# Editing a minibinder against Si:rp71-1c10.11

A phenylalanine on a target strand sits at the heart of this site, surrounded by isoleucines, valines and prolines, with an arginine close by. The target is Si:rp71-1c10.11 from Astyanax mexicanus, possibly a single domain of it, and the binder is a helical protein of 78 residues.

Target sequence: AQALKCKHCSDIQKMPPYCEKTEERECSIGSNKCITIDFAKPAGQVRRCATHRECEDKVPSQVQIHCCDEDLCN

Starting binder: NEEGGGSMSAEEVKNLIIPLMFADPGIRSLARRLYEKVERKATRKLRRDVRNFVLSYAKASDEERERLKEEARRILEQ

The predicted pose of the binder on its target:
């Protein structure tokens, strides 16, 4: 069994507000989700490993998150 | 006035810090301290240094991020 793998990128204050390139990263112990985070102001996107708790936490209205739990699903 | 030419306002700089906290939970403590410092004292130099730090950190490799944390600490000490 191997650790979950997720896509990784971090583009803040960027138009278009989507990652153009991503890397693959193995998640550390305790990070069992992949996450995509979209920002409205400033516009941008982050993809990375995340914990279950992060996927359940409330976020400010300018932030949207989407979590999933399969390799490279974000 | 140089503040008008390409400078971000204090509010814009604070808004830039928020995505950084989501980009890397490992910077969250330093980022919160930077946010608070900008709230108290938003000099032109501070706004520029924080903006540059955030944008650099967001794109940096893990190795570069460790070096950039030292820059954040220096900004906080000014």
């Amino acid at each position: 069994a191997q650790a979950l793998k997720c896509k990784h990128c971090s583009d803040i204050q960027k138009m278009p507000p989507y990652c153009e390139k991503t890397e693959e990263r193995e998640c550390s112990i305790g990070s069992n989700k992949c996450i995509t985070i979209d920002f409205a102001k400033p516009a941008g996107q982050v993809r990375r490993c995340a914990t279950h708790r992060e996927c359940e936490d409330k976020v400010p209205s300018q932030v949207q998150i989407h979590c999933c739990d399969e390799d490279l699903c974000n | 006035n140089e503040e008008g030419g390409g400078s971000m306002s204090a509010e814009e700089v604070k808004n830039l810090i928020i995505p950084l906290m989501f980009a890397d939970p490992g910077i969250r403590s330093l980022a919160r301290r930077l946010y608070e410092k900008v709230e108290r004292k938003a000099t032109r130099k501070l706004r520029r240094d924080v903006r540059n730090f955030v944008l650099s950190y967001a794109k940096a490799s893990d190795e570069e991020r460790e070096r950039l944390k030292e820059e954040a600490r220096r900004i906080l000490e000014q």

All structures and outcomes here come from computational predictions of the interface, and none has been confirmed by experiment.

At the start, binder helix 1 lays L16, P19, F22 and A23 across the hydrophobic surface around target F39, while binder A58 and D62 add contacts from helices 3 and 4. Each round edits the best design so far, called the reference, and is judged against it.

## Round 1: D62->E

D62->E performs about as well as the reference in silico and is not kept. Either acid forms a salt bridge from helix 4 to target R25, so the extra length seems tolerated. Elsewhere, binder R28 gains a salt bridge to target E54, while binder A58 loses its backbone hydrogen bond to target S10.

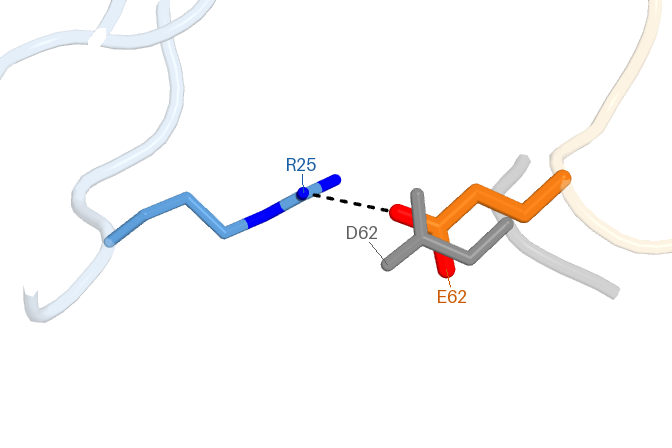
D62->E beside target R25, with the old side chain in gray, the new one in orange and the target residue in blue. In every panel, a dashed line is a polar contact in that particular model; the text goes by what most predictions agree on, which may be fewer bonds.

## Round 2: A23->E

A23->E underperforms in silico. The alanine on helix 1 rests against target V46, whereas the glutamate variant cannot be placed reliably. A longer, charged side chain probably fits poorly against that valine.

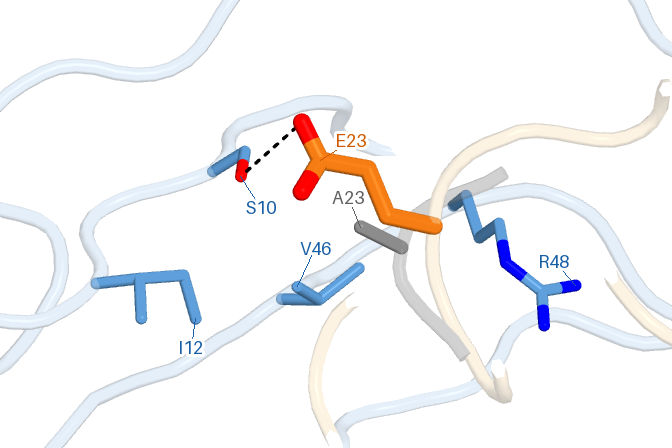
A23->E with target S10, I12, V46 and R48.

## Round 3: R65->S

With R65->S, the design is less likely to bind, by the model. The arginine on helix 4 only grazes target S10, yet serine leaves the binding mode uncertain. So slight a contact does not explain the loss.

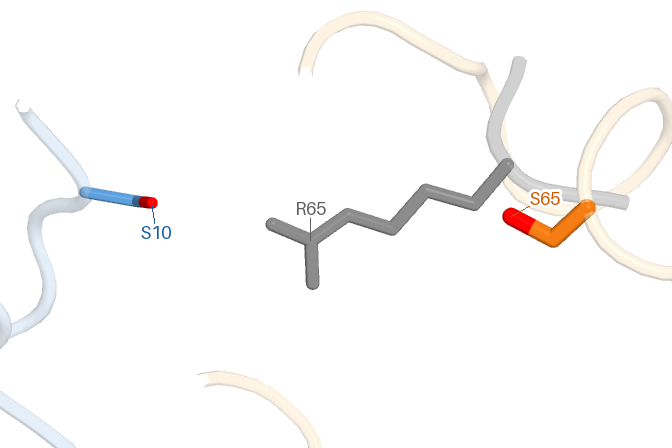
R65->S near target S10.

## Round 4: L20->T

L20->T makes little difference in silico, so leucine stays. It brushes target I12 from helix 1, and threonine makes no lasting contact, which suggests that this touch contributes little.

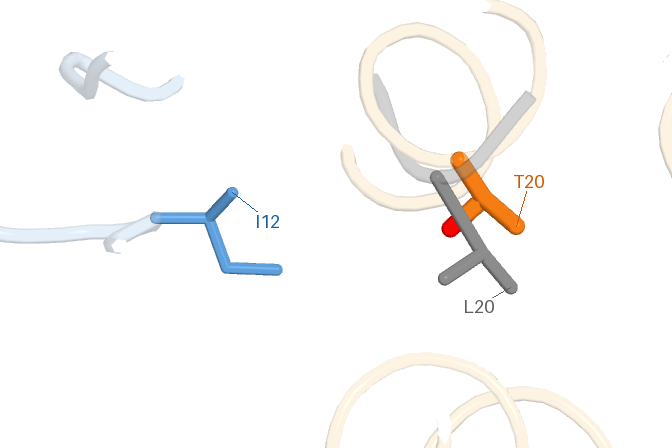
L20->T near target I12.

## Round 5: F22->T

By the model, F22->T makes binding less likely. The phenylalanine on helix 1 nestles against target F39, V59, P60 and V63, while its backbone hydrogen-bonds to target R48. Threonine yields no dependable arrangement, probably because it is too short to span this hydrophobic patch.

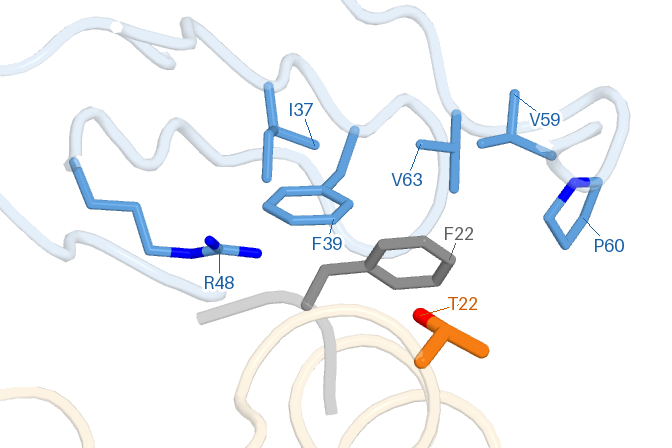
F22->T laid onto the earlier design's pose, among target I37, F39, R48, V59, P60 and V63.

## Round 6: P19->D

P19->D underperforms the reference in silico. Proline sits on helix 1 against target I12, F39 and P42, and with aspartate the model cannot settle on a complex. The likely cost is stripping water from a carboxylate among nonpolar neighbours.

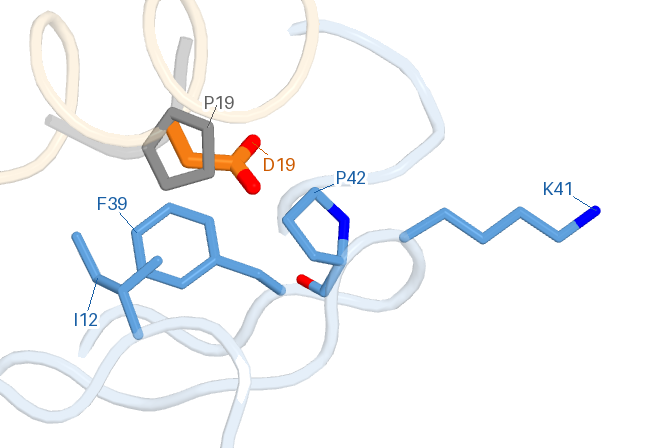
P19->D laid onto the earlier design's pose, with target I12, F39, K41 and P42.

## Round 7: F22->Y

F22->Y outperforms the starting design in silico and becomes the reference. Tyrosine keeps the contacts with target F39, V59 and V63 and the backbone bond to R48, while trading target P60 for I37. The longer aromatic side chain may fill the patch better, though no hydrogen bond is seen for its hydroxyl.

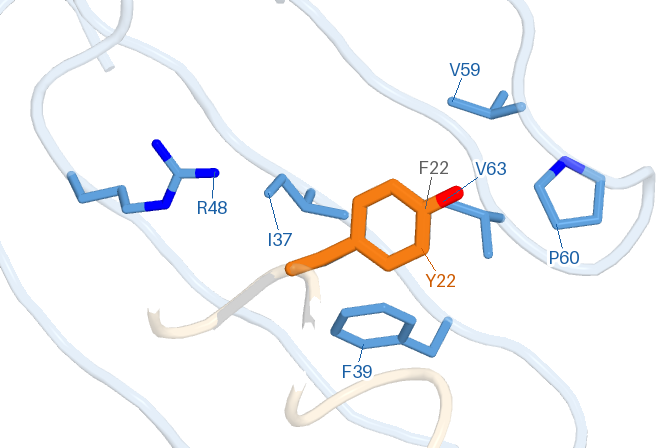
F22->Y among target I37, F39, R48, V59, P60 and V63.

## Round 8: Y22->E

The Y22->E variant is far less likely to bind, by the model. Without the ring against target I37, F39, V59 and V63, no convincing placement emerges. Glutamate presumably both covers less of the patch and brings it an unwelcome charge.

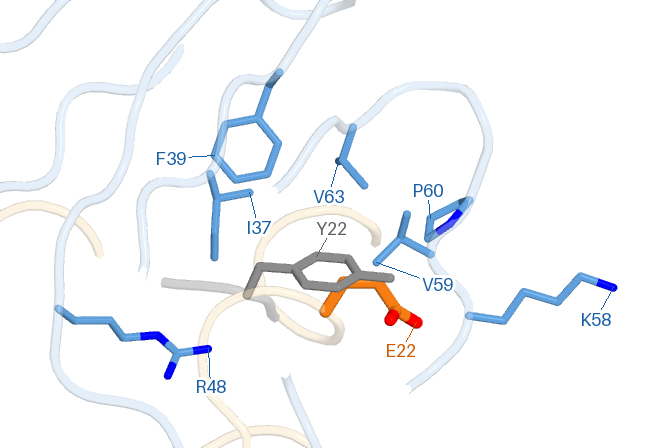
Y22->E with target I37, F39, R48, K58, V59, P60 and V63.

## Round 9: L55->M

In silico, L55->M outperforms the reference, and it is carried forward. Leucine on helix 3 skims target I12 and Q13, and methionine skims only Q13. Binder A58 takes over from binder L16 in packing against Q13, but loses its backbone bond to target S10. These small exchanges do not clearly explain the gain.

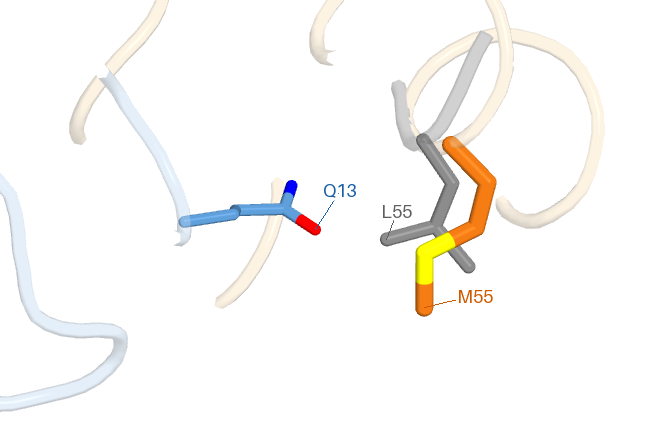
L55->M near target Q13, with the old binder laid onto the new pose.

## Round 10: Y22->F

Y22->F underperforms by a wide margin in silico. Tyrosine's fit against target I37, F39, V59 and V63 gives way to an uncertain complex, even though phenylalanine served in the starting design. Only the hydroxyl is removed, so it appears to matter, perhaps more so with binder M55 present.

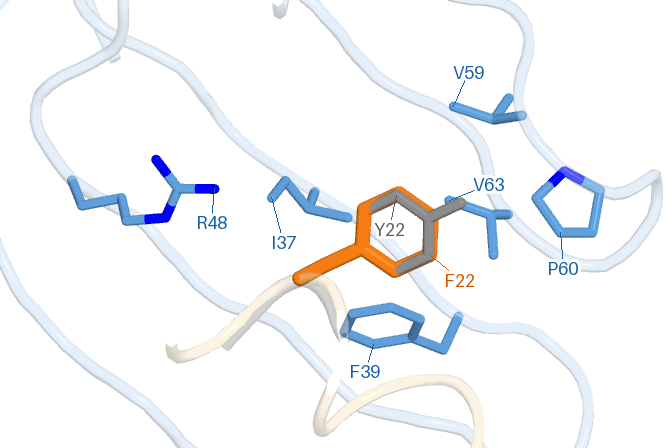
Y22->F among target I37, F39, R48, V59, P60 and V63.

## Round 11: P19->S

P19->S makes the design far more likely to bind, by the model, and joins Y22 and M55 in the reference. Proline meets target I12, F39 and P42, and serine only F39. However, binder N15 now packs against target K41, and binder L16 and M55 against target I12, while binder A58 leaves target Q13.

Replacing proline may relax helix 1 and let its neighbours settle. Serine would allow this without the charge that aspartate brings.

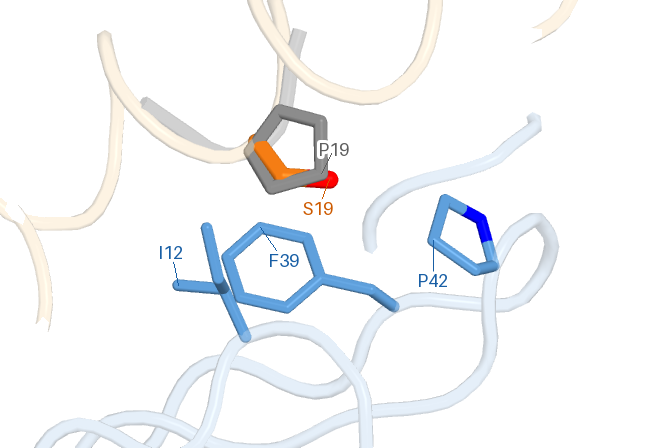
P19->S with target I12, F39 and P42.

## Round 12: A23->W

A23->W heavily underperforms in silico. In the reference, alanine's backbone hydrogen-bonds to target R48. Tryptophan instead lies against target C9, I12, M15, P17 and V46, and the binder shifts.

Binder N15, L16 and S19 find new contacts, but L16 loses target I12 and P42, and binder I18 loses target Q62. The bulky ring seems to win its contacts by pushing helix 1 out of a better position.

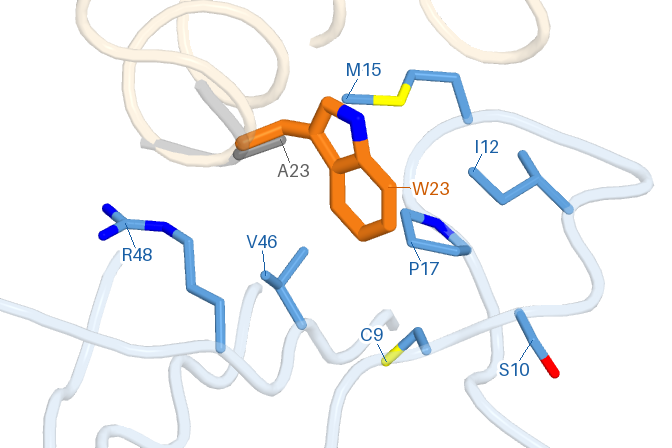
A23->W with target C9, S10, I12, M15, P17, V46 and R48.

## Round 13: K45->R

After K45->R, binding is about as likely as before, by the model, and lysine stays. Neither residue holds a contact with the target from this spot on helix 3, and the charge is unchanged.

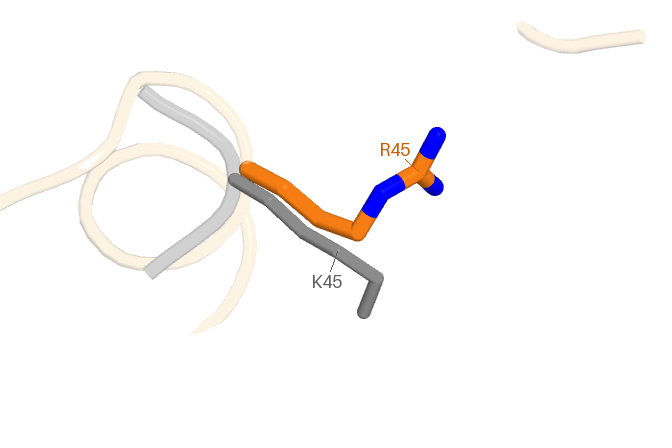
K45->R, with no target residue close enough to be drawn.

## Round 14: N15->D

N15->D roughly ties with the reference in silico and is not adopted. Both side chains lean on target K41 from helix 1 and hydrogen-bond to target Q62. A negative charge near the lysine brings no evident benefit.

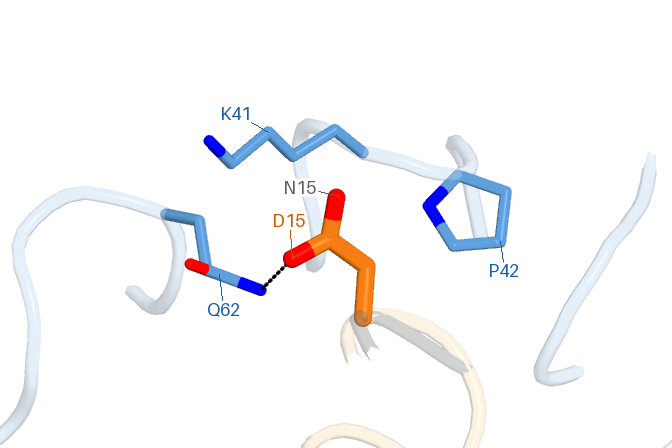
N15->D with target K41, P42 and Q62.

## Round 15: A23->N

By the model, A23->N leaves the design much less likely to bind. Asparagine keeps the backbone bond to target R48, adds a hydrogen bond to target S10 and contacts V46, while binder N15 loses target K41. Together with glutamate and tryptophan, this suggests that small size matters more here than added contacts.

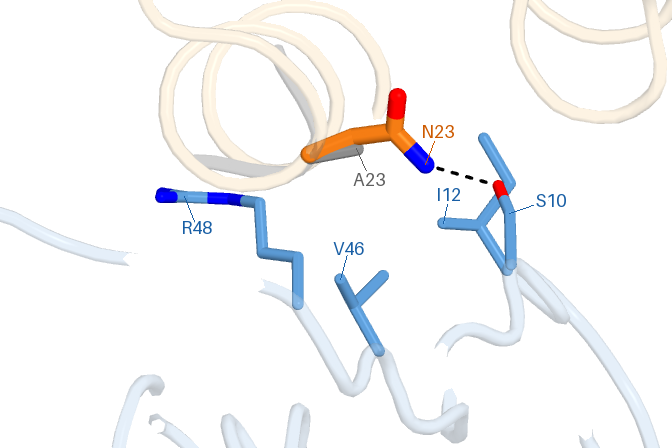
A23->N with target S10, I12, V46 and R48.

## Round 16: R51->N

R51->N is essentially neutral in silico, and the reference stands. Arginine on helix 3 just reaches target Q13, and asparagine has no consistent partner, so the contact looks dispensable.

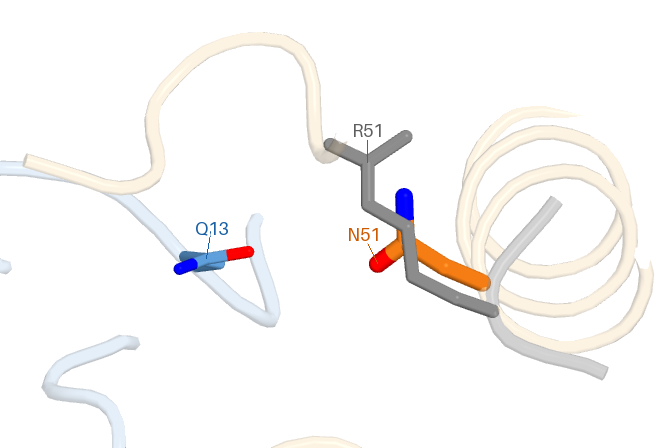
R51->N near target Q13.

## Round 17: M55->T

M55->T comes out about level in silico, so methionine is retained. Methionine packs against target I12 and Q13, whereas threonine only grazes Q13. Binder L16 regains its contact with Q13, which may compensate.

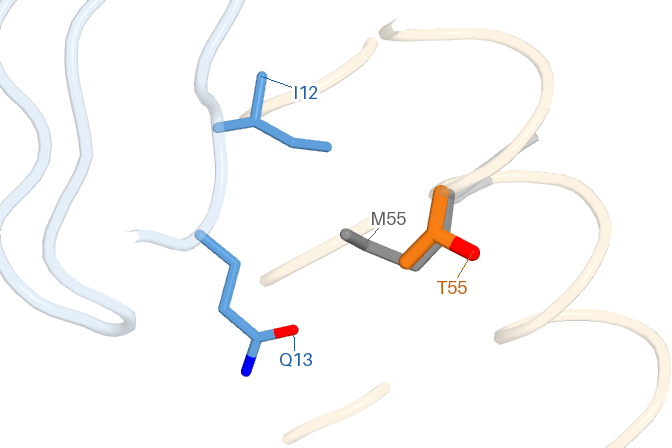
M55->T with target I12 and Q13.

## Round 18: Y22->D

Y22->D underperforms sharply in silico. Tyrosine covers target I37, F39, V59, P60 and V63, while the aspartate variant has no well-defined position on the target. As with glutamate, an acid seems a poor substitute for a ring on this surface.

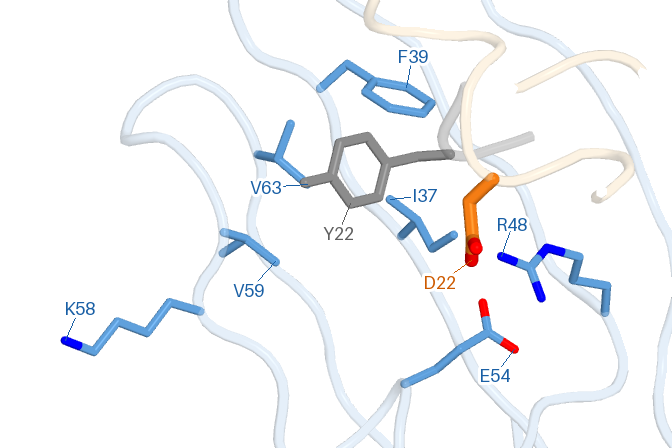
Y22->D laid onto the earlier design's pose, with target I37, F39, R48, E54, K58, V59 and V63.

## The resulting design and what the target wants

The best design comes from round 11 and carries P19->S/F22->Y/L55->M. By the model, it is far more likely to bind than the start, and its interface is predicted with confidence.

Final binder: NEEGGGSMSAEEVKNLIISLMYADPGIRSLARRLYEKVERKATRKLRRDVRNFVMSYAKASDEERERLKEEARRILEQ

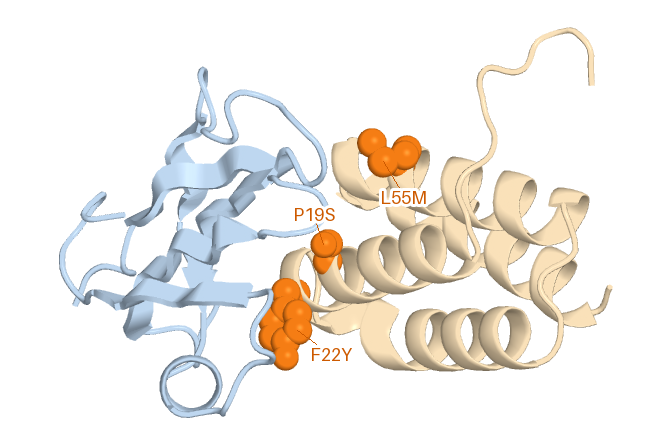
The whole final complex, with the target in pale blue, the binder in pale orange and the side chains that differ from the start as orange spheres.

The predictions favor an interface carried by binder helix 1. Its anchor is tyrosine at position 22, covering the hydrophobic patch around target F39, where threonine, the acids and even phenylalanine do worse. Position 23 does best as alanine, and the backbones of both residues hydrogen-bond to target R48. At binder position 19, small, neutral serine is preferred to proline.

Around this core, binder N15 and I18 meet target Q62, binder P25 rests on target R48, and binder L16, M55 and A58 gather around target I12. The edges allow more choice: asparagine or aspartate at binder position 15, methionine or threonine at 55, and either acid at 62.

The predictions argue against acids at binder positions 19, 22 and 23, and against enlarging 23 even when that adds contacts. They also favor keeping binder R65, despite its faint contact with the target.